# A helical minibinder against KNR4

A phenylalanine, set in a loop next to a proline, gave this site its most recognizable landmark. The target was the cell wall assembly/cell proliferation coordinating protein KNR4 from Saprospirales, possibly just one domain of it.

Target sequence: MKYFTKELLGNIKRPFRMEGFPYTEIEKVERIYGTRFPEAYREFLNLMGMRVDFFTGIDYSMYDLKLYKGGAESYLYSNFGDIGLTLLKEDDIVFVSSQGCNHFYMSTSEGENPPVHFINEGLLKLEPTQSYESFTKFIRKIGNI

Starting 70-residue binder: MKKLFRAIRYFFRRLGMLIIHIIQFFSDIAGLASGDVSELQVKQSKYIVRKSIKNLKDDFKEVIKNLKEL

The two are predicted to dock like this:
Amino acid sequence: MKYFTKELLGNIKRPFRMEGFPYTEIEKVERIYGTRFPEAYREFLNLMGMRVDFFTGIDYSMYDLKLYKGGAESYLYSNFGDIGLTLLKEDDIVFVSSQGCNHFYMSTSEGENPPVHFINEGLLKLEPTQSYESFTKFIRKIGNI
Amino acid sequence: MKKLFRAIRYFFRRLGMLIIHIIQFFSDIAGLASGDVSELQVKQSKYIVRKSIKNLKDDFKEVIKNLKEL
């Protein structure tokens, strides 16, 4: 693992079950979604993507990525029209959704351990509310909440 | 009173999400039978339904908590 090192995993304090997907299944989903996932996200899915208990109260299935992106785009279009749809690029991955109100996404163009951007529907802004410096820093932050 | 309304709104959103996850679970079973969906996807959709039920119960407890604080 390049990004999910022993040190990173040792710093996650929340109890969870490490059950993931074989890379062959991840590759199938990449083909259906139409983009190659960042390596840090692939490592996450391989180690712990099968069990949905790492994040309490939020949804994060790799099989639902189109649903998550559709939800984020619906929010953006409803509040900002066509300009709202320019925030999310074609290759962007909305990989976490919380009750359809909070959207976490990353751009595949920003590297293999890319920043994670957060959209909070309550702020009504055409830009991310907050950003995490990398996917692994996002995981470390959420794993210790 | 604002906390109570927020808790009630979250509960109903969770109920909607549970319904969606149940529909997805049955859709995945049908997809498995037709060869469009893997056994791994069905396995995960079962975990998702179970988590969705737990989330709904937790949000219901939050509603009850806010009612008792009135």

The binder's second helix lay across that phenylalanine, target F21, and nearby M50 and Y63, while its first helix reached target G57 and Q99. All structures and binding changes here are computational predictions, not experimental observations. Each design was built on the best so far, the incumbent, and compared with it. Substitutions always refer to the binder.

## The F21 patch and the G57 backbone

R13N+Q44N ranked better and became the incumbent. On the first helix, R13 had only grazed the target, whereas N13 hydrogen-bonded to the backbone of target Q99. On the second, N44 gave up glutamine's bonds to the target backbone but stayed against F21, M50 and Y63, still bonded to S61. Binder R9 and Y10 also engaged target E121. Either substitution could have been responsible.

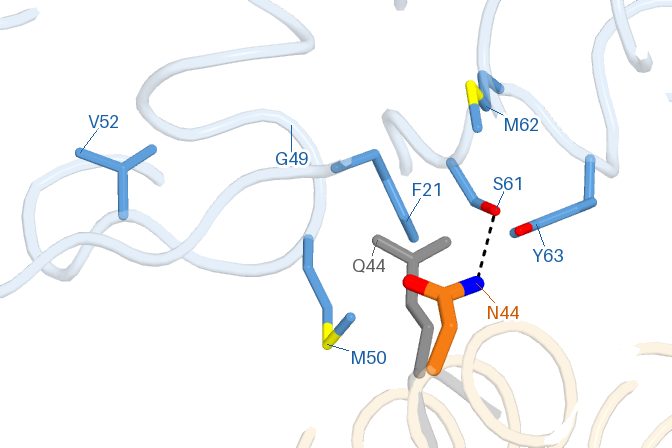
Q44N beside target F21, M50, S61 and Y63, with the old side chain gray, the new one orange and target residues blue. Only one of the repeated predictions is pictured each time, with dashes for its possible hydrogen bonds; the text counts only contacts that most of the models share.

R14D+L40F ranked worse. F40 extended leucine's contact with target P22 to F21 and E25, but the short aspartate lost R14's hydrogen bond to the target G57 backbone. Binder Y10 also let go of target E121.

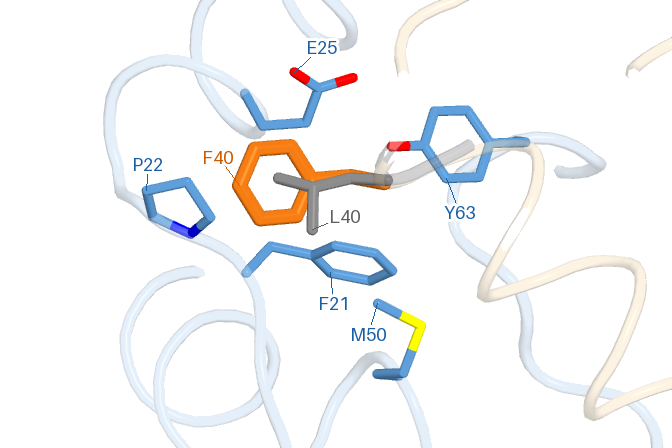
L40F near target F21, P22 and E25.

Predicted binding was also reduced by R14D+I48M. M48, on the second helix, rested on target D59 and S61, where isoleucine had made little contact, but the G57 and Y10 hydrogen bonds were lost again. The shared aspartate was the natural suspect.

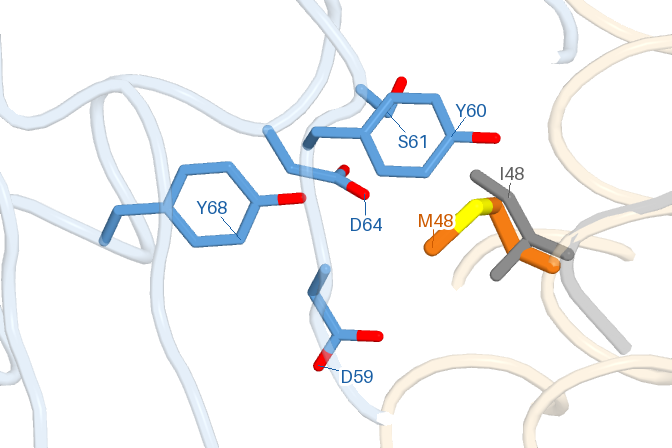
I48M near target D59, S61 and D64.

R14S+Q24N was computed to be unfavorable. Both side chains became shorter: S14 no longer reached target G57, and N24, on the first helix, lost glutamine's hydrogen bond to target D64.

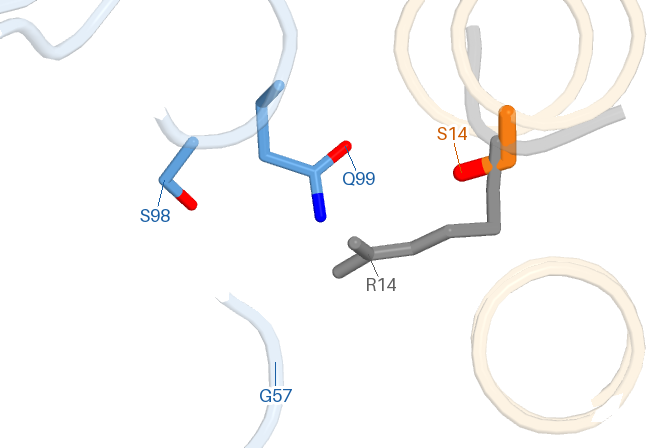
R14S near target G57 and Q99.

R14M+D36N was predicted to be damaging. Methionine lay against target Q99 but had no side-chain donor for the G57 backbone, suggesting that length alone could not replace arginine. Position 36, in the binder's loop, went from brushing target K28 to no lasting contact.

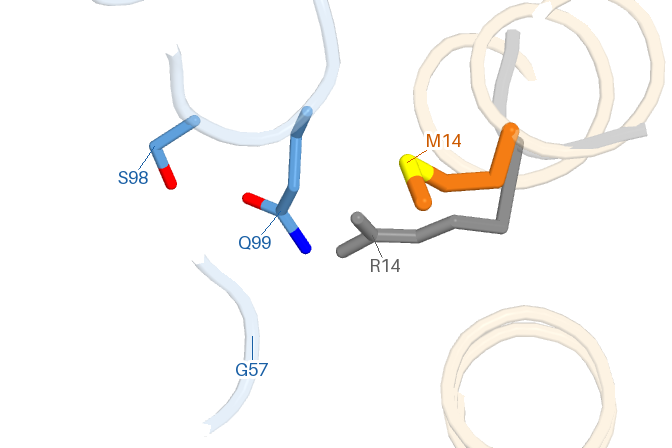
R14M beside target G57, S98 and Q99.

## Around Q99, E25 and R51

N13F+S38R ranked far worse. F13 covered target Q99 and G100 but lost asparagine's backbone bond. In the loop, R38 turned serine's hydrogen bond with target E25 into a salt bridge, at the price of approaching the like charge of K28. Binder R9 and Y10 both lost their bonds to target E121.

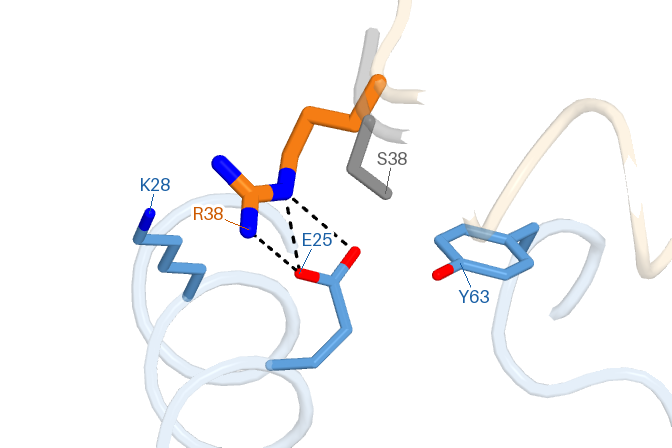
S38R near target E25, K28 and Y63.

V37E+Y47S was computed to be strongly unfavorable. Loop residue V37 had made no stable contact, while Y47, on the second helix, had leaned on target R51. The new complex could not be placed with confidence, so no contacts explained the result.

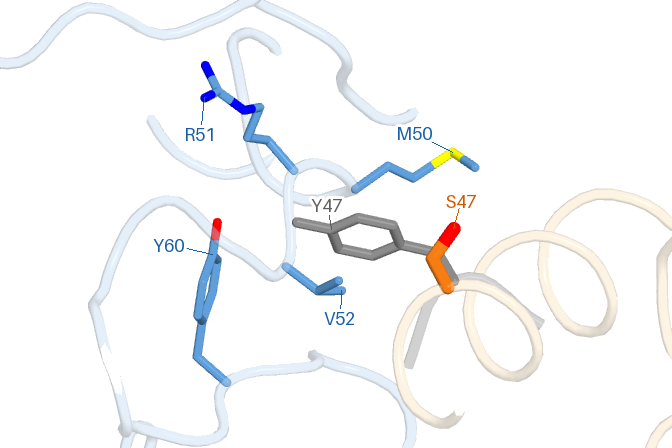
Y47S with target M50, R51 and V52.

R14V+N55P reduced predicted binding. Valine touched target Q99 but could not supply the bond to G57. P55 lost asparagine's light contact with target G57 and I58, and proline may also have strained the second helix.

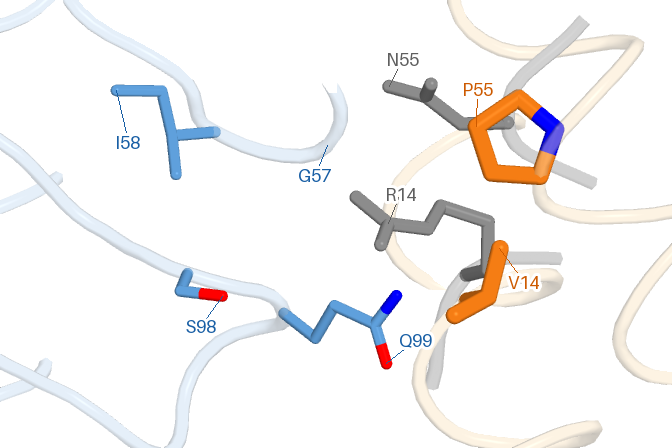
R14V+N55P near target G57, I58 and Q99.

N13H+N44L was predicted to be very damaging. Both new residues kept their neighbors but lost a hydrogen bond, H13 to the target Q99 backbone and L44 to target S61. Although binder K51 gained bonds to the target backbone, the result suggested that packing alone was a poor exchange for asparagine's amide.

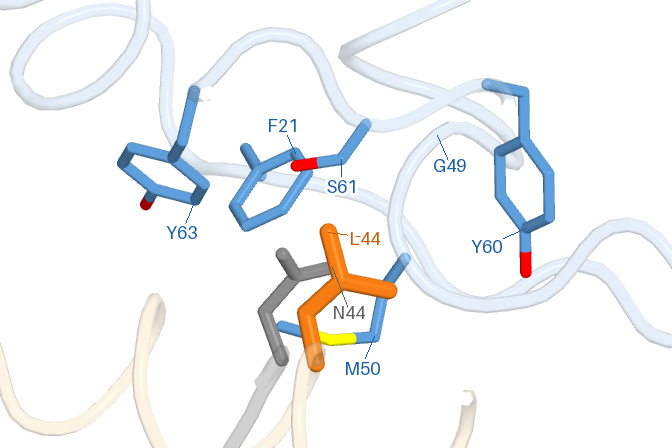
N44L among target F21, M50, S61 and Y63.

Q41E+Y47R ranked far worse. E41 stayed on target Y63 and paired with K28, but sat near the negative E25. R47 left target R51 for M50 and a salt bridge with E19. Charge repulsion or the missing ring may have outweighed the new ion pairs.

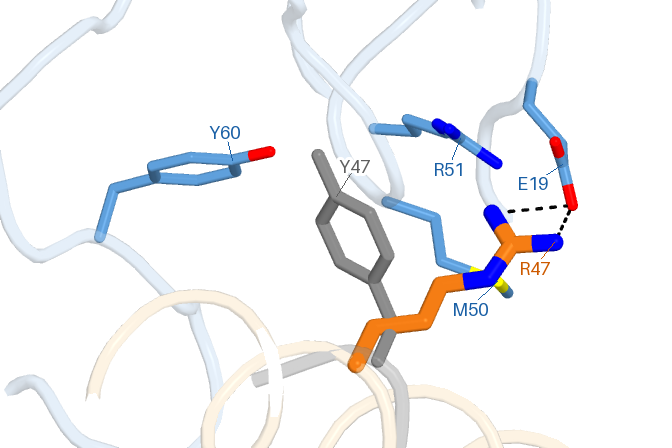
Y47R near target E19, M50 and R51.

## The loop around target D59

H21Y+I48M improved predicted binding, and both substitutions were carried forward. On the first helix, H21 had scarcely reached target D59; the longer tyrosine lay against it and donated a hydrogen bond. M48 again settled on target D59 and S61, and binder K51 formed a salt bridge with the same aspartate. I48M had earlier lost alongside R14D, so its own share was uncertain.

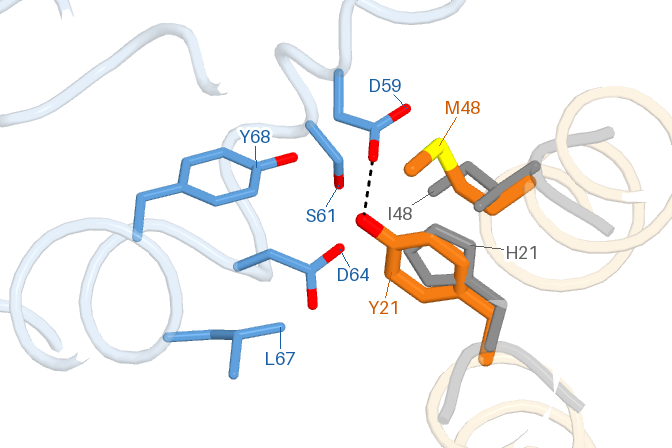
H21Y+I48M around target D59, S61 and D64.

M48A+D59A was computed to be highly unfavorable. A48 lost methionine's contacts with target D59 and S61. The binder's own D59, on the second helix, had been just touching target Q99, and alanine lost that too. Binder Y10 also swung from target C101 and E121 to the G57 backbone, so the cost may have been partly indirect.

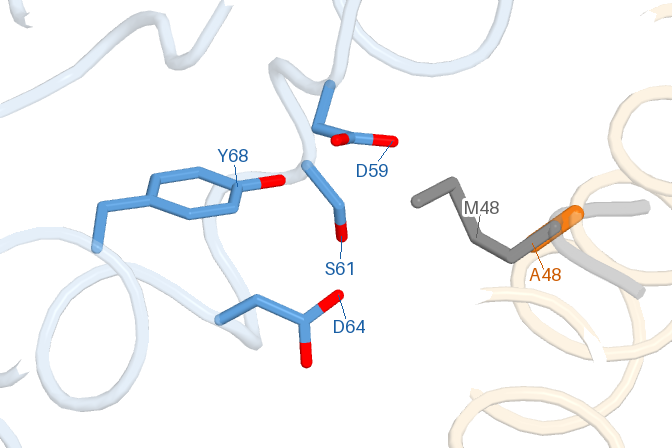
M48A near target D59, S61 and D64.

R14N+K51M ranked far worse. N14 fell short of target G57, while uncharged M51 lost lysine's salt bridge with target D59 and its bond to the I58 backbone. Binder Y10 again left target C101 and E121.

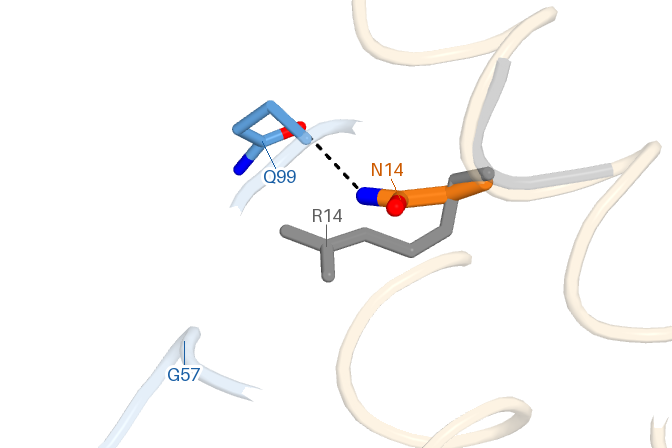
R14N near target G57 and Q99.

## The surface from P22 to Y63

Predicted binding was sharply reduced by L40M+Q41I. M40 spread beyond target F21 and P22 to E25 and M50, and I41 lay on target Y63 as glutamine had. These contacts offered no explanation for the drop.

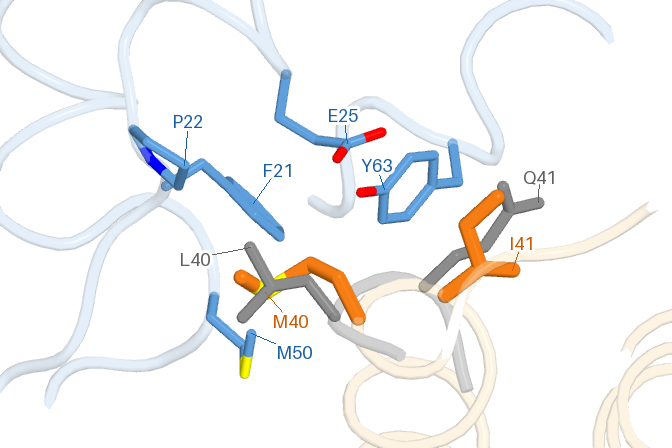
L40M+Q41I against target F21, P22, M50 and Y63.

L40W+N55L was predicted to be damaging. Tryptophan likewise added target E25 and M50, and L55 pressed more closely on target G57 than asparagine had. However, binder R14 lost its bond to G57, possibly offsetting the extra packing.

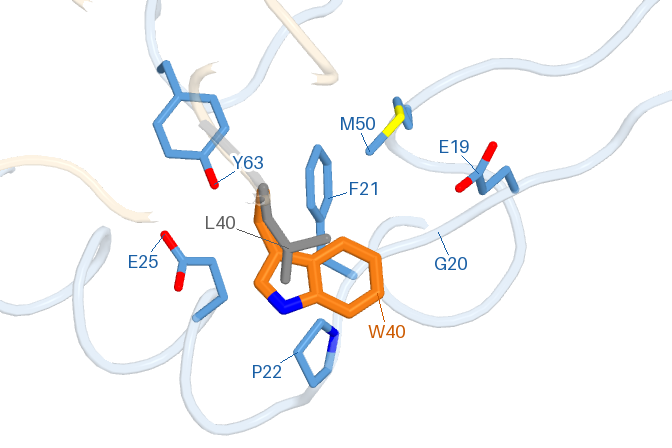
L40W beside target F21, P22, E25 and M50.

N44F+Y47N ranked far worse. F44 added contact with target V52 but, like leucine earlier, could not hydrogen-bond to S61. N47 moved from target R51 to V52, and binder Y10 lost target E121. Either the missing amide or the missing tyrosine ring could have been the cause.

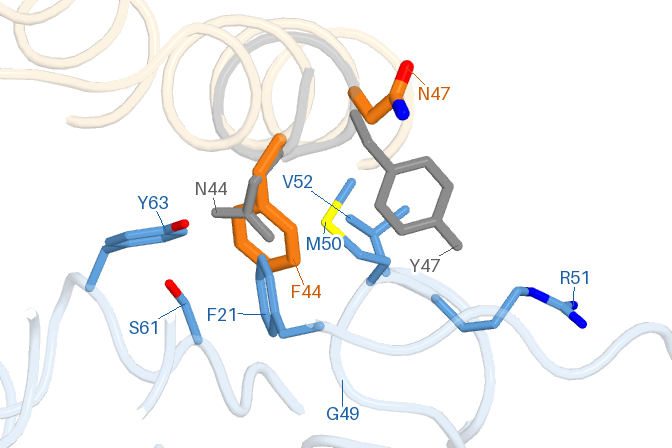
N44F+Y47N among target F21, R51, V52 and S61.

## The D64 edge and the E121 corner

Q24L+M48T was predicted to be advantageous and became the incumbent. L24 lost the hydrogen bond to target D64 and only skimmed D64 and L67, while T48 drew back to light contact with target S61 and D64. Neither obviously explained the gain. Nearby, binder Y47 gained packing on target M50 and a hydrogen bond to R51, and binder K51 exchanged its bonds to target D59 and I58 for the M50 backbone. The second helix may simply have seated better.

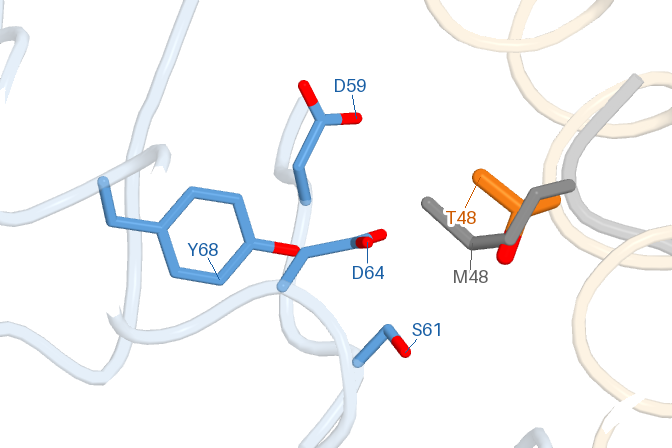
M48T near target D59, S61 and D64.

Y10A+R14Y was computed to be unfavorable. Y14 preserved arginine's G57 bond and Q99 packing. A10, however, lost tyrosine's packing on target Q99, C101 and E121 and its bond to E121, and binder R9's salt bridge went too. That pointed toward Y10A, without isolating it.

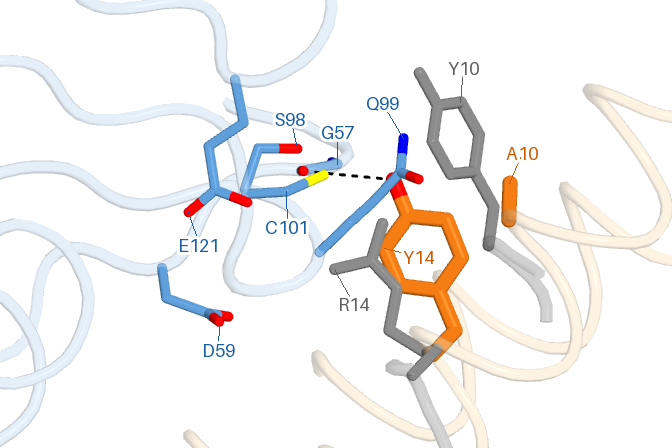
Y10A+R14Y near target G57, Q99, C101 and E121.

## The whole interface

The best design carried R13N+H21Y+Q24L+Q44N+I48T relative to the start. It ranked far better than the starting binder, with a confidently predicted interface.

Final sequence: MKKLFRAIRYFFNRLGMLIIYIILFFSDIAGLASGDVSELQVKNSKYTVRKSIKNLKDDFKEVIKNLKEL

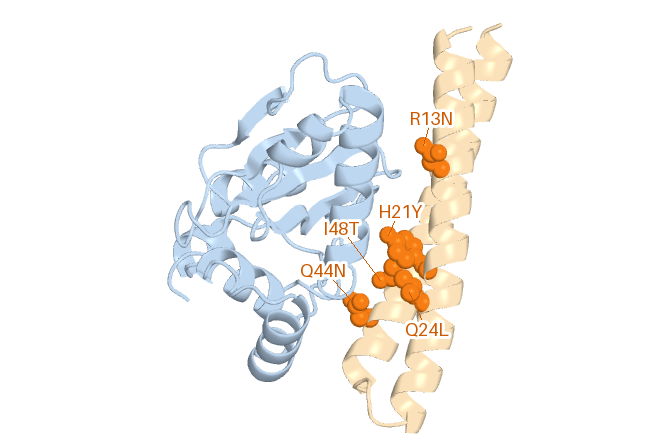
The final complex, with the target pale blue, the binder pale orange and side chains that differ from the start as orange spheres.

Because substitutions came in pairs, the preferences at single positions remained inferences. On the first helix, the predictions favored R9 and Y10 against target E121, asparagine at 13 beside target Q99, a long donor such as R14 for the target G57 backbone, and Y21 bonded to target D59.

On the second helix, they favored leucine at 40 over target F21 and P22, a small amide at 44 bonded to target S61, tyrosine at 47 on target M50 and R51, and lysine at 51 within reach of the target backbone. Binder S38 and K43 supplied polar partners for target E25 and E19. Positions 24 and 48 appeared to need little direct contact.

The changes to avoid, on these predictions, were shortening R14, removing either tyrosine at 10 or 47, putting hydrophobic bulk at 44 or larger residues at 40, and adding charges between target E25 and K28. Overall, the modelled site favored well-placed hydrogen bonds and modest packing over additional bulk.